# Mutating a nanobody against a bacterial blue copper domain protein

The target was a bacterial protein containing a blue (type 1) copper domain, and the binder was a nanobody.

Target sequence: MKKIFIPLIASMFFFSTCAKEDENDPENASVSLSDNATTFSVTVSSGKYHLDGSSNPSLKLKRGYVYYFDATDSTTSSHPLLLSSSSSGGNTSGEYTNGVTNSQTENGTLTFQVPSDAPSTLYYVCGNHSGMGGEINISD

Starting nanobody: QVQLVESGGGLVQAGGSLRLSCAASGSISSFVLSGWYRQAPGKQRELVAAIDKKGIINYADSVKGRFTLSRDNAKNTVYLQMNSLKPEDTAVYYCNVVTKYNYWGQGTQVTVSS

The predicted pose of the binder on its target:
Amino acid sequence: MKKIFIPLIASMFFFSTCAKEDENDPENASVSLSDNATTFSVTVSSGKYHLDGSSNPSLKLKRGYVYYFDATDSTTSSHPLLLSSSSSGGNTSGEYTNGVTNSQTENGTLTFQVPSDAPSTLYYVCGNHSGMGGEINISD
Amino acid sequence: QVQLVESGGGLVQAGGSLRLSCAASGSISSFVLSGWYRQAPGKQRELVAAIDKKGIINYADSVKGRFTLSRDNAKNTVYLQMNSLKPEDTAVYYCNVVTKYNYWGQGTQVTVSS
């Protein structure tokens, strides 16, 4: 009878996956307000990166937050994951390393602590294959 | 939910050593990352060292060769051995574990006097 869950998801697009199982109570999800990070599960299929199951998705990241690209799945072998100022991939030209740990990872985790001076647009790309990757939109 | 209990901070003279410990609830070997960040006054929190699910360790360039991260899976504990400490290592050190969500310890102060 008493509903604890409030469907106020518009202000928290990054938590839309939580609505699949139950409507998330913002108070229960408020523990995530102390979390400045989110994790993407990275796999490779059909010449594309899949982040949390979406093919080559665009991402929205915030300055000052820490994000994790969990590319420990074996399908990431031969697909060195890096951040870049260029959308092309297929090489490491334009590689962006500020705030980045384990760039060009295969079977590992890339960590991105988004700098306060990060550009508004970056890309995640494969160092070996053009056309693998997506746009990263960075805002405050 | 992951609970983190940190210990081992303190005051030490330059050139000295400290060992930080962080015990986690849950299986630390299954976490995406486990390790340490630090934050000095007026600076952004920065990675110090982290170990992934495959046991691969990454260090910040500023600590390579001086700090050693290790993991005891039986105790669900990650350790940071800090040798040859410098005044610029002075910071609050935070244990960090990563699952789908990011978890932080309460922080422990490390102060290195000249």

The site spanned several target strands and their neighbouring loops. Initially, the nanobody's CDR1 and CDR3 met around target Tyr68, while CDR2 reached target Asp70, Thr72, Thr101, Asn102 and Asn107. Numbering is sequential along each chain rather than by an antibody scheme.

All structures and binding changes here were computed, not measured. Each design was made from, and compared with, the best so far, called the parent sequence.

## Design 1

The mutation was valine 32 to proline in CDR1, where the valine rested against target Thr39 and Asp70. The binding outlook was likely negative, and no reliable complex emerged. Proline restricts the backbone and removes its amide hydrogen, which may have distorted the loop.

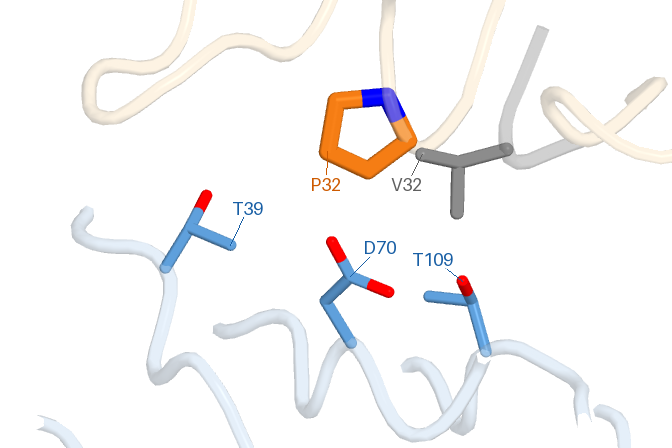
Valine 32 to proline near target Thr39, Asp70 and Thr109, with the old side chain gray, the new one orange and target residues blue. Dashes in these pictures mark polar contacts in a single prediction; the text goes by what most predictions agree on, which may be fewer bonds.

## Design 2

CDR3 took three mutations: valine 98 to isoleucine, threonine 99 to arginine and tyrosine 101 to valine. The valine had leaned on target Tyr68, the threonine's backbone had hydrogen-bonded to target Thr39, and the tyrosine had grazed target Asp35. The binder was predicted to grip more loosely than the parent sequence. Its placement was uncertain, and no single mutation could be blamed.

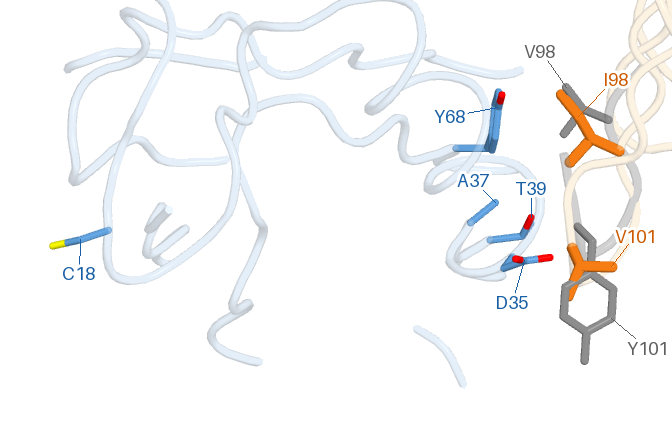
Valine 98 to isoleucine and tyrosine 101 to valine, near target Asp35, Thr39 and Tyr68.

## Design 3

Valine 98 to leucine changed only that CDR3 contact with target Tyr68. The predicted outcome was a loss of binding, with no dependable docking. Leucine is also hydrophobic but longer and differently branched, so shape probably mattered here.

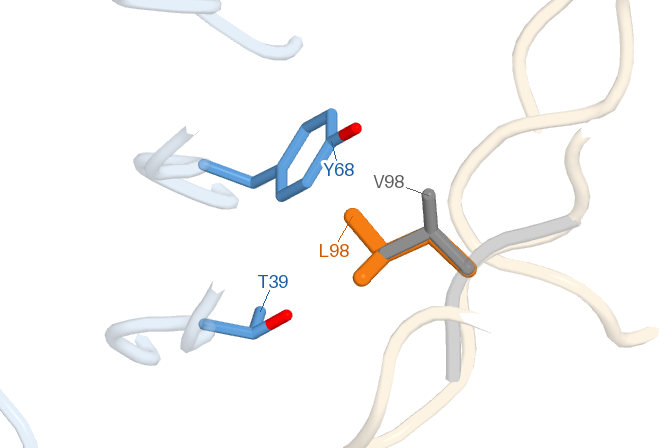
Valine 98 to leucine, superposed on the earlier pose beside target Thr39 and Tyr68.

## Design 4

This design combined serine 34 to methionine in CDR1, asparagine 58 to leucine in CDR2 and lysine 100 to serine in CDR3. The serine had no consistent target contact, the asparagine lay against target Thr101 and Asn102, and the lysine brushed target Thr39.

Predicted affinity improved, and this became the parent sequence. The binder shifted, and its Asn102 stopped packing against target Tyr68. Binder Leu58 kept the same partners, Ser100 skimmed target Ala37 and Thr39, and Met34 made no lasting contact. Leucine may suit the methyl group of target Thr101, but the credit belonged to the three mutations together.

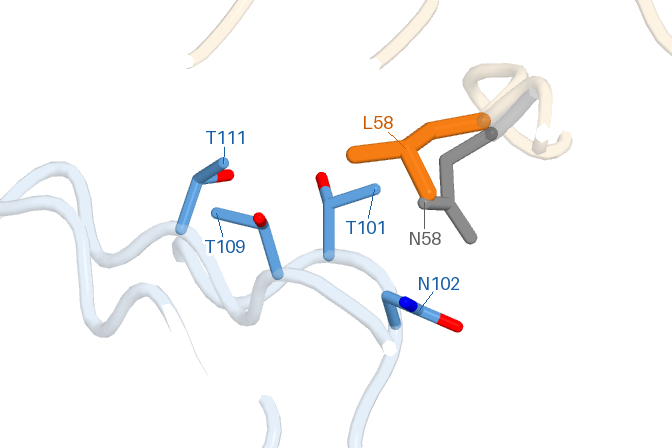
Asparagine 58 to leucine, superposed near target Thr101, Asn102, Thr109 and Thr111.

## Design 5

Leucine 33 to threonine altered a CDR1 residue that sat against target Tyr68 and Thr109. The predicted binding outlook was strongly negative, and the model found no convincing arrangement. A shorter, more polar side chain probably could not replace leucine's hydrophobic cover over these residues.

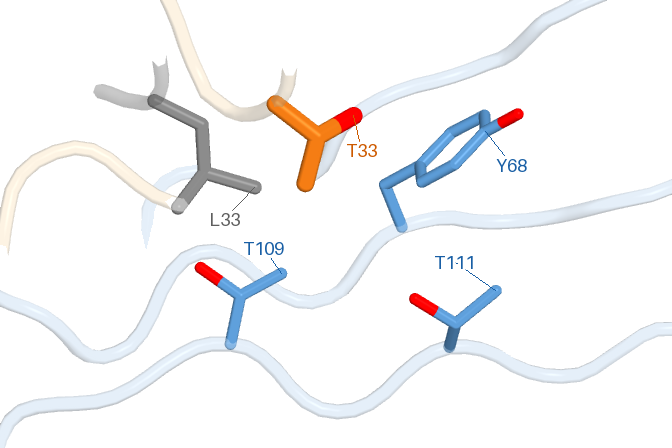
Leucine 33 to threonine beside target Tyr68, Thr109 and Thr111.

## Design 6

In CDR2, isoleucine 56 to asparagine replaced a residue that only just reached target Asn107. The binder was expected to hold the target far more tightly than the parent sequence did, and the mutation was carried forward. In a shifted pose, the new asparagine hydrogen-bonded to the backbone of target Asn107. An amide can satisfy an exposed backbone group as a hydrocarbon cannot, which likely explained the gain.

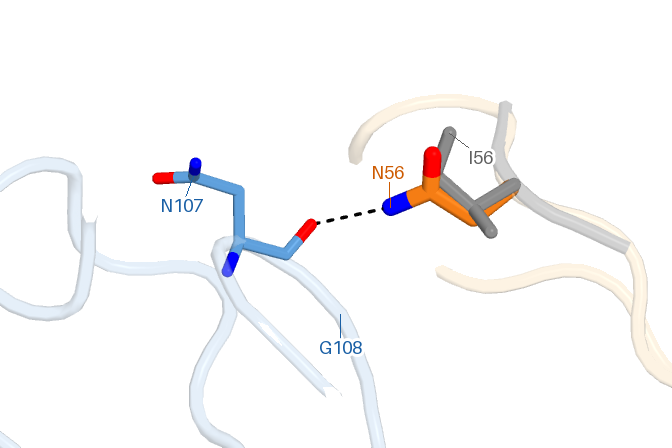
Isoleucine 56 to asparagine, superposed beside target Asn107 and Gly108.

## Design 7

The mutations were lysine 54 to glutamate, leucine 58 to threonine and tyrosine 101 to phenylalanine. The old residues touched target Thr72, the Thr101 and Asn102 pair, and Asn36, respectively. The computed outcome was a large loss of binding, without a trustworthy pose. Glutamate may have been unwelcome near the acidic target Asp70, though its effect was not isolated.

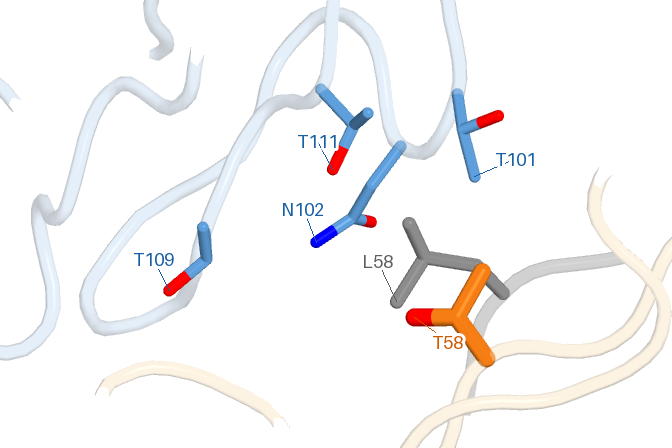
Leucine 58 to threonine near target Thr101, Asn102, Thr109 and Thr111.

## Design 8

Leucine 58 to glutamine put an amide where the leucine met target Thr101 and Asn102. Predicted affinity was reduced. The glutamine kept those contacts and added hydrogen bonds to target Thr111 and the backbone of target Thr109, but the binder moved and its framework Gln44 lost a hydrogen bond to target Gln113. The new bonds perhaps failed to repay the cost of stripping water from a polar group.

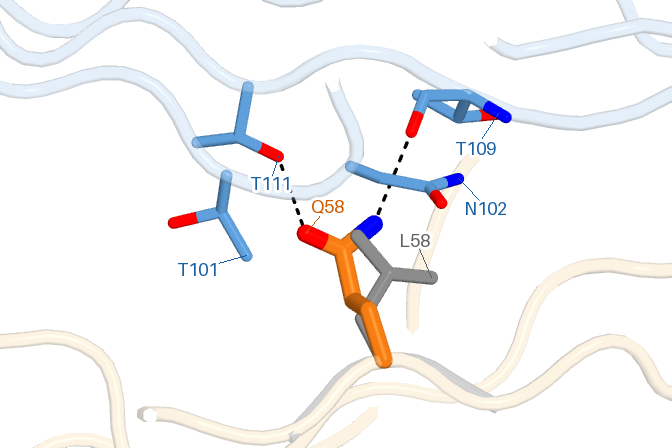
Leucine 58 to glutamine, superposed near target Thr101, Asn102, Thr109 and Thr111.

## Design 9

Leucine 33 to serine shortened the CDR1 side chain lying on target Tyr68 and Thr109. The modelled binding outlook was strongly negative. The serine still touched target Tyr68 but no longer Thr109. The binder shifted, bringing its Val2, Leu4 and Tyr103 to target Ser32 and breaking its Gln44 bond to target Gln113. As with threonine, lost hydrophobic bulk was the likely cause.

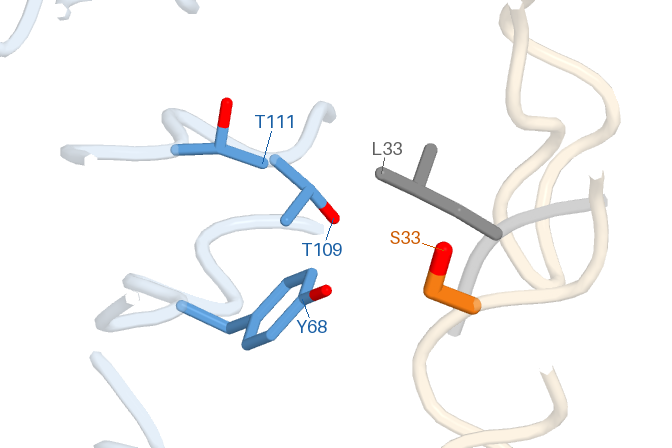
Leucine 33 to serine beside target Tyr68, Thr109 and Thr111.

## Design 10

Lysine 53 to tyrosine, asparagine 56 to leucine and threonine 99 to alanine came together. The lysine formed a salt bridge with target Asp70, the asparagine bonded to the backbone of target Asn107, and the threonine lightly touched target Ala37 and Thr39. The predicted grip was much looser than that of the parent sequence, and no credible complex formed. Neither CDR2 replacement could reproduce its predecessor's polar interaction, a plausible joint cause.

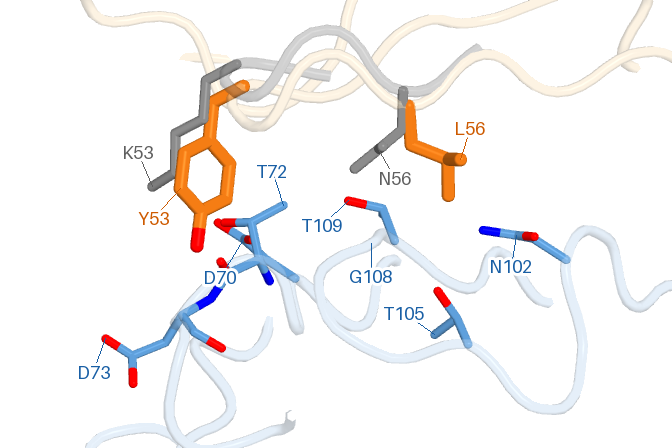
Lysine 53 to tyrosine and asparagine 56 to leucine, superposed on the earlier pose near target Asp70, Thr72 and Gly108.

## Design 11

Asparagine 102 to glutamine lengthened a CDR3 residue that rested on target Ala37. The predicted outcome was no real change in binding, so the parent sequence stayed. With the binder repositioned, the glutamine lay against target Tyr68 and hydrogen-bonded to it, apparently trading one contact for another of similar worth.

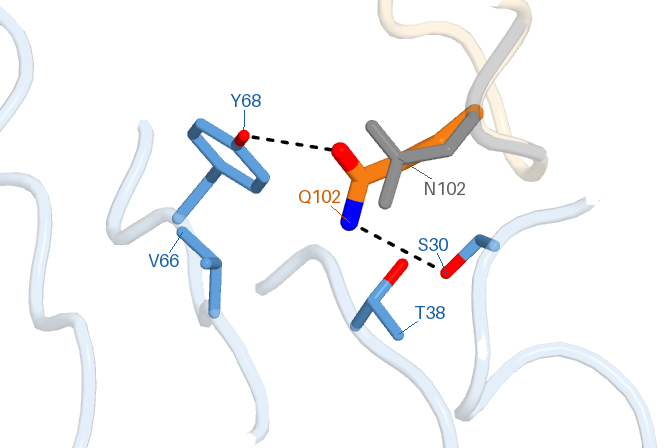
Asparagine 102 to glutamine, superposed near target Val66 and Tyr68.

## Design 12

This design joined leucine 58 to histidine, serine 100 to threonine and tyrosine 101 to asparagine. The leucine contacted target Thr101 and Asn102, the serine grazed target Asn36 and Ala37, and the tyrosine leaned on target Asn36.

Predicted affinity fell sharply. Binder His58 kept the same neighbours, Thr100 brushed target Ala37 and Thr39, and Asn101 scarcely reached target Asn36. The pose moved, and binder Gln44 lost its bond to target Gln113. Poorer packing at binder positions 58 and 101 may have contributed.

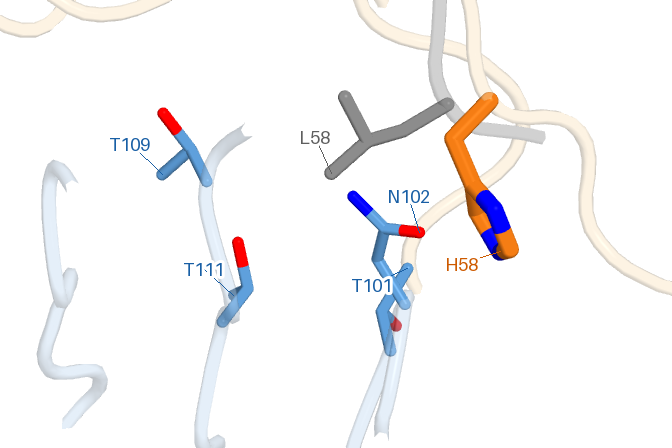
Leucine 58 to histidine near target Thr101, Asn102, Thr109 and Thr111.

## Design 13

The mutations were lysine 54 to alanine, asparagine 56 to leucine and valine 98 to methionine. The old residues engaged target Thr72, the Asn107 backbone and Tyr68, respectively. The computed binding outlook was strongly negative, and the docking was unresolved. Leucine could not make the hydrogen bond at position 56, but either companion mutation might also have hurt.

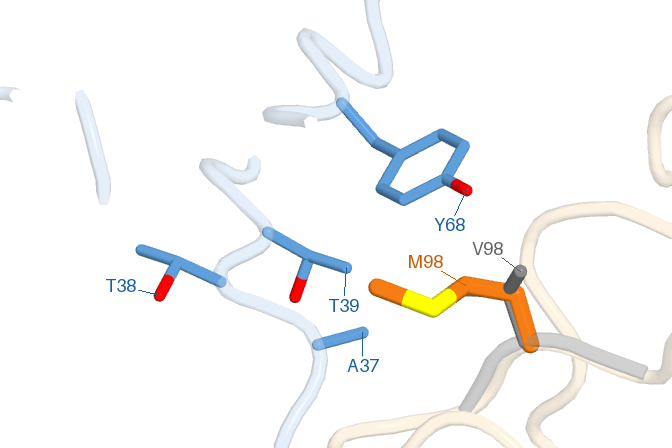
Valine 98 to methionine, superposed on the earlier pose near target Ala37, Thr39 and Tyr68.

## Design 14

Valine 98 to asparagine introduced a polar group where the valine met target Tyr68. The binder was predicted to hold on far more loosely than the parent sequence, with no reliable placement. Together with the leucine result, this suggested a need for a side chain both compact and nonpolar.

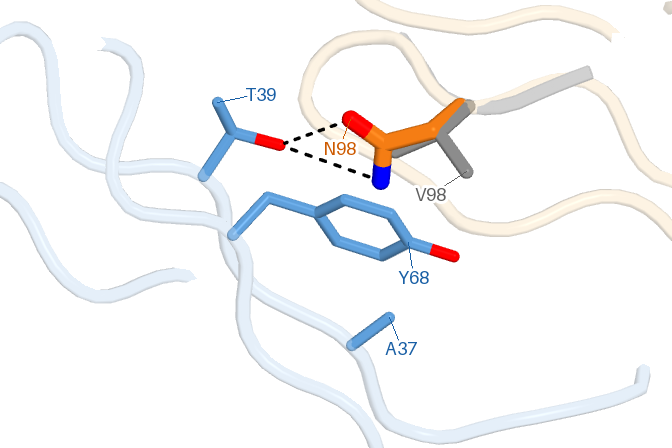
Valine 98 to asparagine beside target Ala37, Thr39 and Tyr68.

## Design 15

Lysine 54 to asparagine changed a CDR2 residue lying against target Thr72. The predicted outcome was a gain in binding, and this became the parent sequence. The asparagine kept that contact and hydrogen-bonded to the backbones of target Thr72 and Asn107. As the pose adjusted, binder Asp52 bonded to the backbone of target Thr109, and binder Lys53 settled against target Thr72. The short amide probably bridged the two stretches of backbone better than a flexible lysine could.

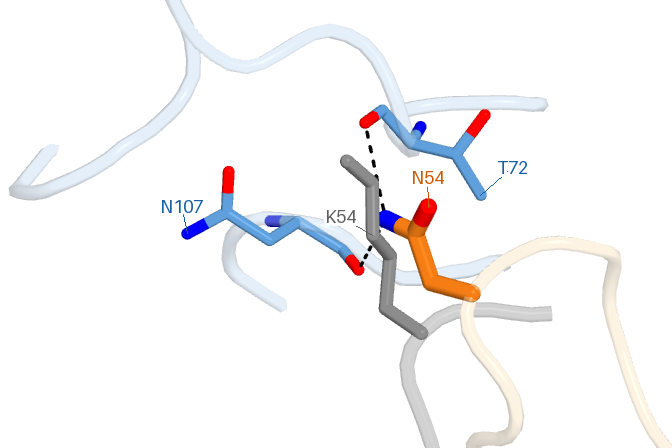
Lysine 54 to asparagine beside target Thr72 and Asn107.

## Design 16

Leucine 58 to threonine, this time alone, altered the contact with target Thr101 and Asn102. Predicted affinity was greatly reduced. The threonine retained both partners and hydrogen-bonded to target Asn102. The pose shifted, with binder Asn102 gaining a bond to target Tyr68 and binder Asp52 losing one to target Thr109. As with glutamine, extra hydrogen bonding seemed a poor substitute for leucine's nonpolar fit.

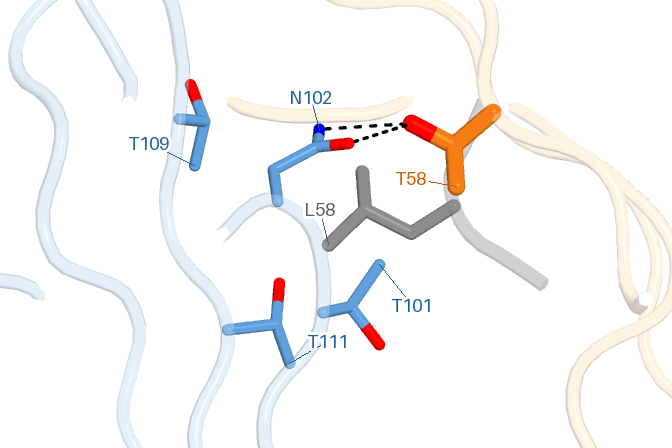
Leucine 58 to threonine near target Thr101, Asn102, Thr109 and Thr111.

## Design 17

Asparagine 54 to threonine accompanied valine 98 to tryptophan and tyrosine 101 to histidine. The asparagine bridged the backbones of target Thr72 and Asn107, the valine touched target Tyr68, and the tyrosine rested on target Asn36.

The predicted binding outlook was strongly negative. Binder Thr54 touched target Thr72 without the hydrogen bonds, and His101 had no stable partner. Binder Trp98 spread across target Ala37 and Tyr68 and bonded to target Thr39. Binder Trp104 reached target Leu33, but binder Val32 and Lys53 stopped packing against target Asp70 and Thr72, respectively. The bulky new ring may have displaced the binder, though the mutations could not be separated.

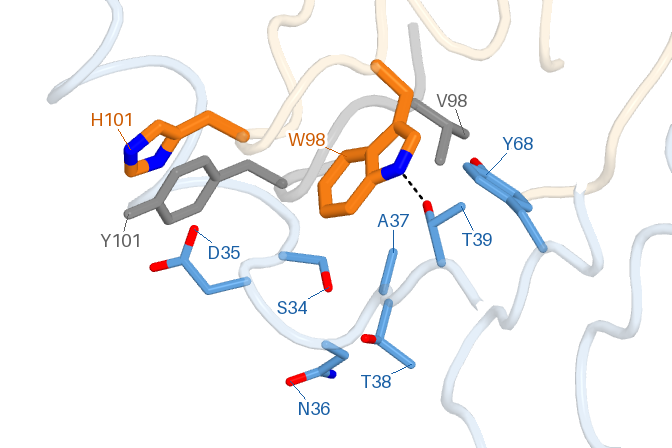
Valine 98 to tryptophan and tyrosine 101 to histidine, near target Asn36, Ala37, Thr39 and Tyr68.

## What the target wants from a binder

Design 15 was the best overall, with a confidently modelled interface and far better predicted binding than the start. It carried serine 34 to methionine, lysine 54 to asparagine, isoleucine 56 to asparagine, asparagine 58 to leucine and lysine 100 to serine.

Final nanobody: QVQLVESGGGLVQAGGSLRLSCAASGSISSFVLMGWYRQAPGKQRELVAAIDKNGNILYADSVKGRFTLSRDNAKNTVYLQMNSLKPEDTAVYYCNVVTSYNYWGQGTQVTVSS

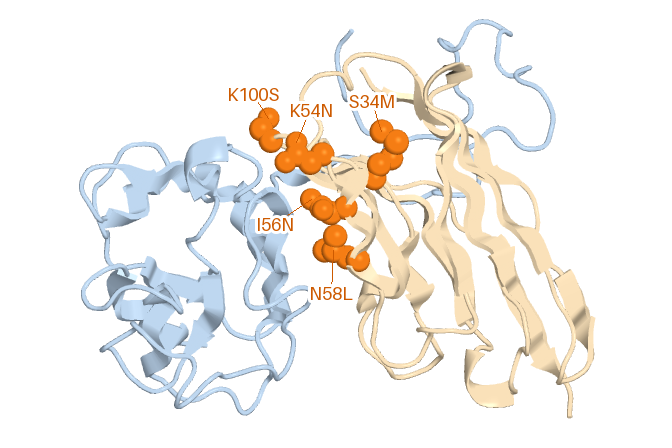
The final complex, with the target pale blue, the binder pale orange and side chains that differ from the start as orange spheres.

The predictions favored a nonpolar core around target Tyr68, with the binder supplying leucine at 33 and compact valine at 98. They also favored leucine at binder position 58, against target Thr101 and Asn102. In CDR2, they favored asparagines at 54 and 56 to hydrogen-bond with the target backbone at Thr72 and Asn107.

Binder Lys53 kept its salt bridge to target Asp70, though it was never mutated alone. Binder Tyr37 and Asp52 added hydrogen bonds to target Tyr68 and Thr109, and the CDR3 backbone paired with that of target Asp35 and Ala37. Binder position 102 tolerated either asparagine or glutamine.

The predictions argued against proline at binder position 32, small polar residues at 33, larger or polar residues at 98, and polar replacements at 58, even those that made new hydrogen bonds.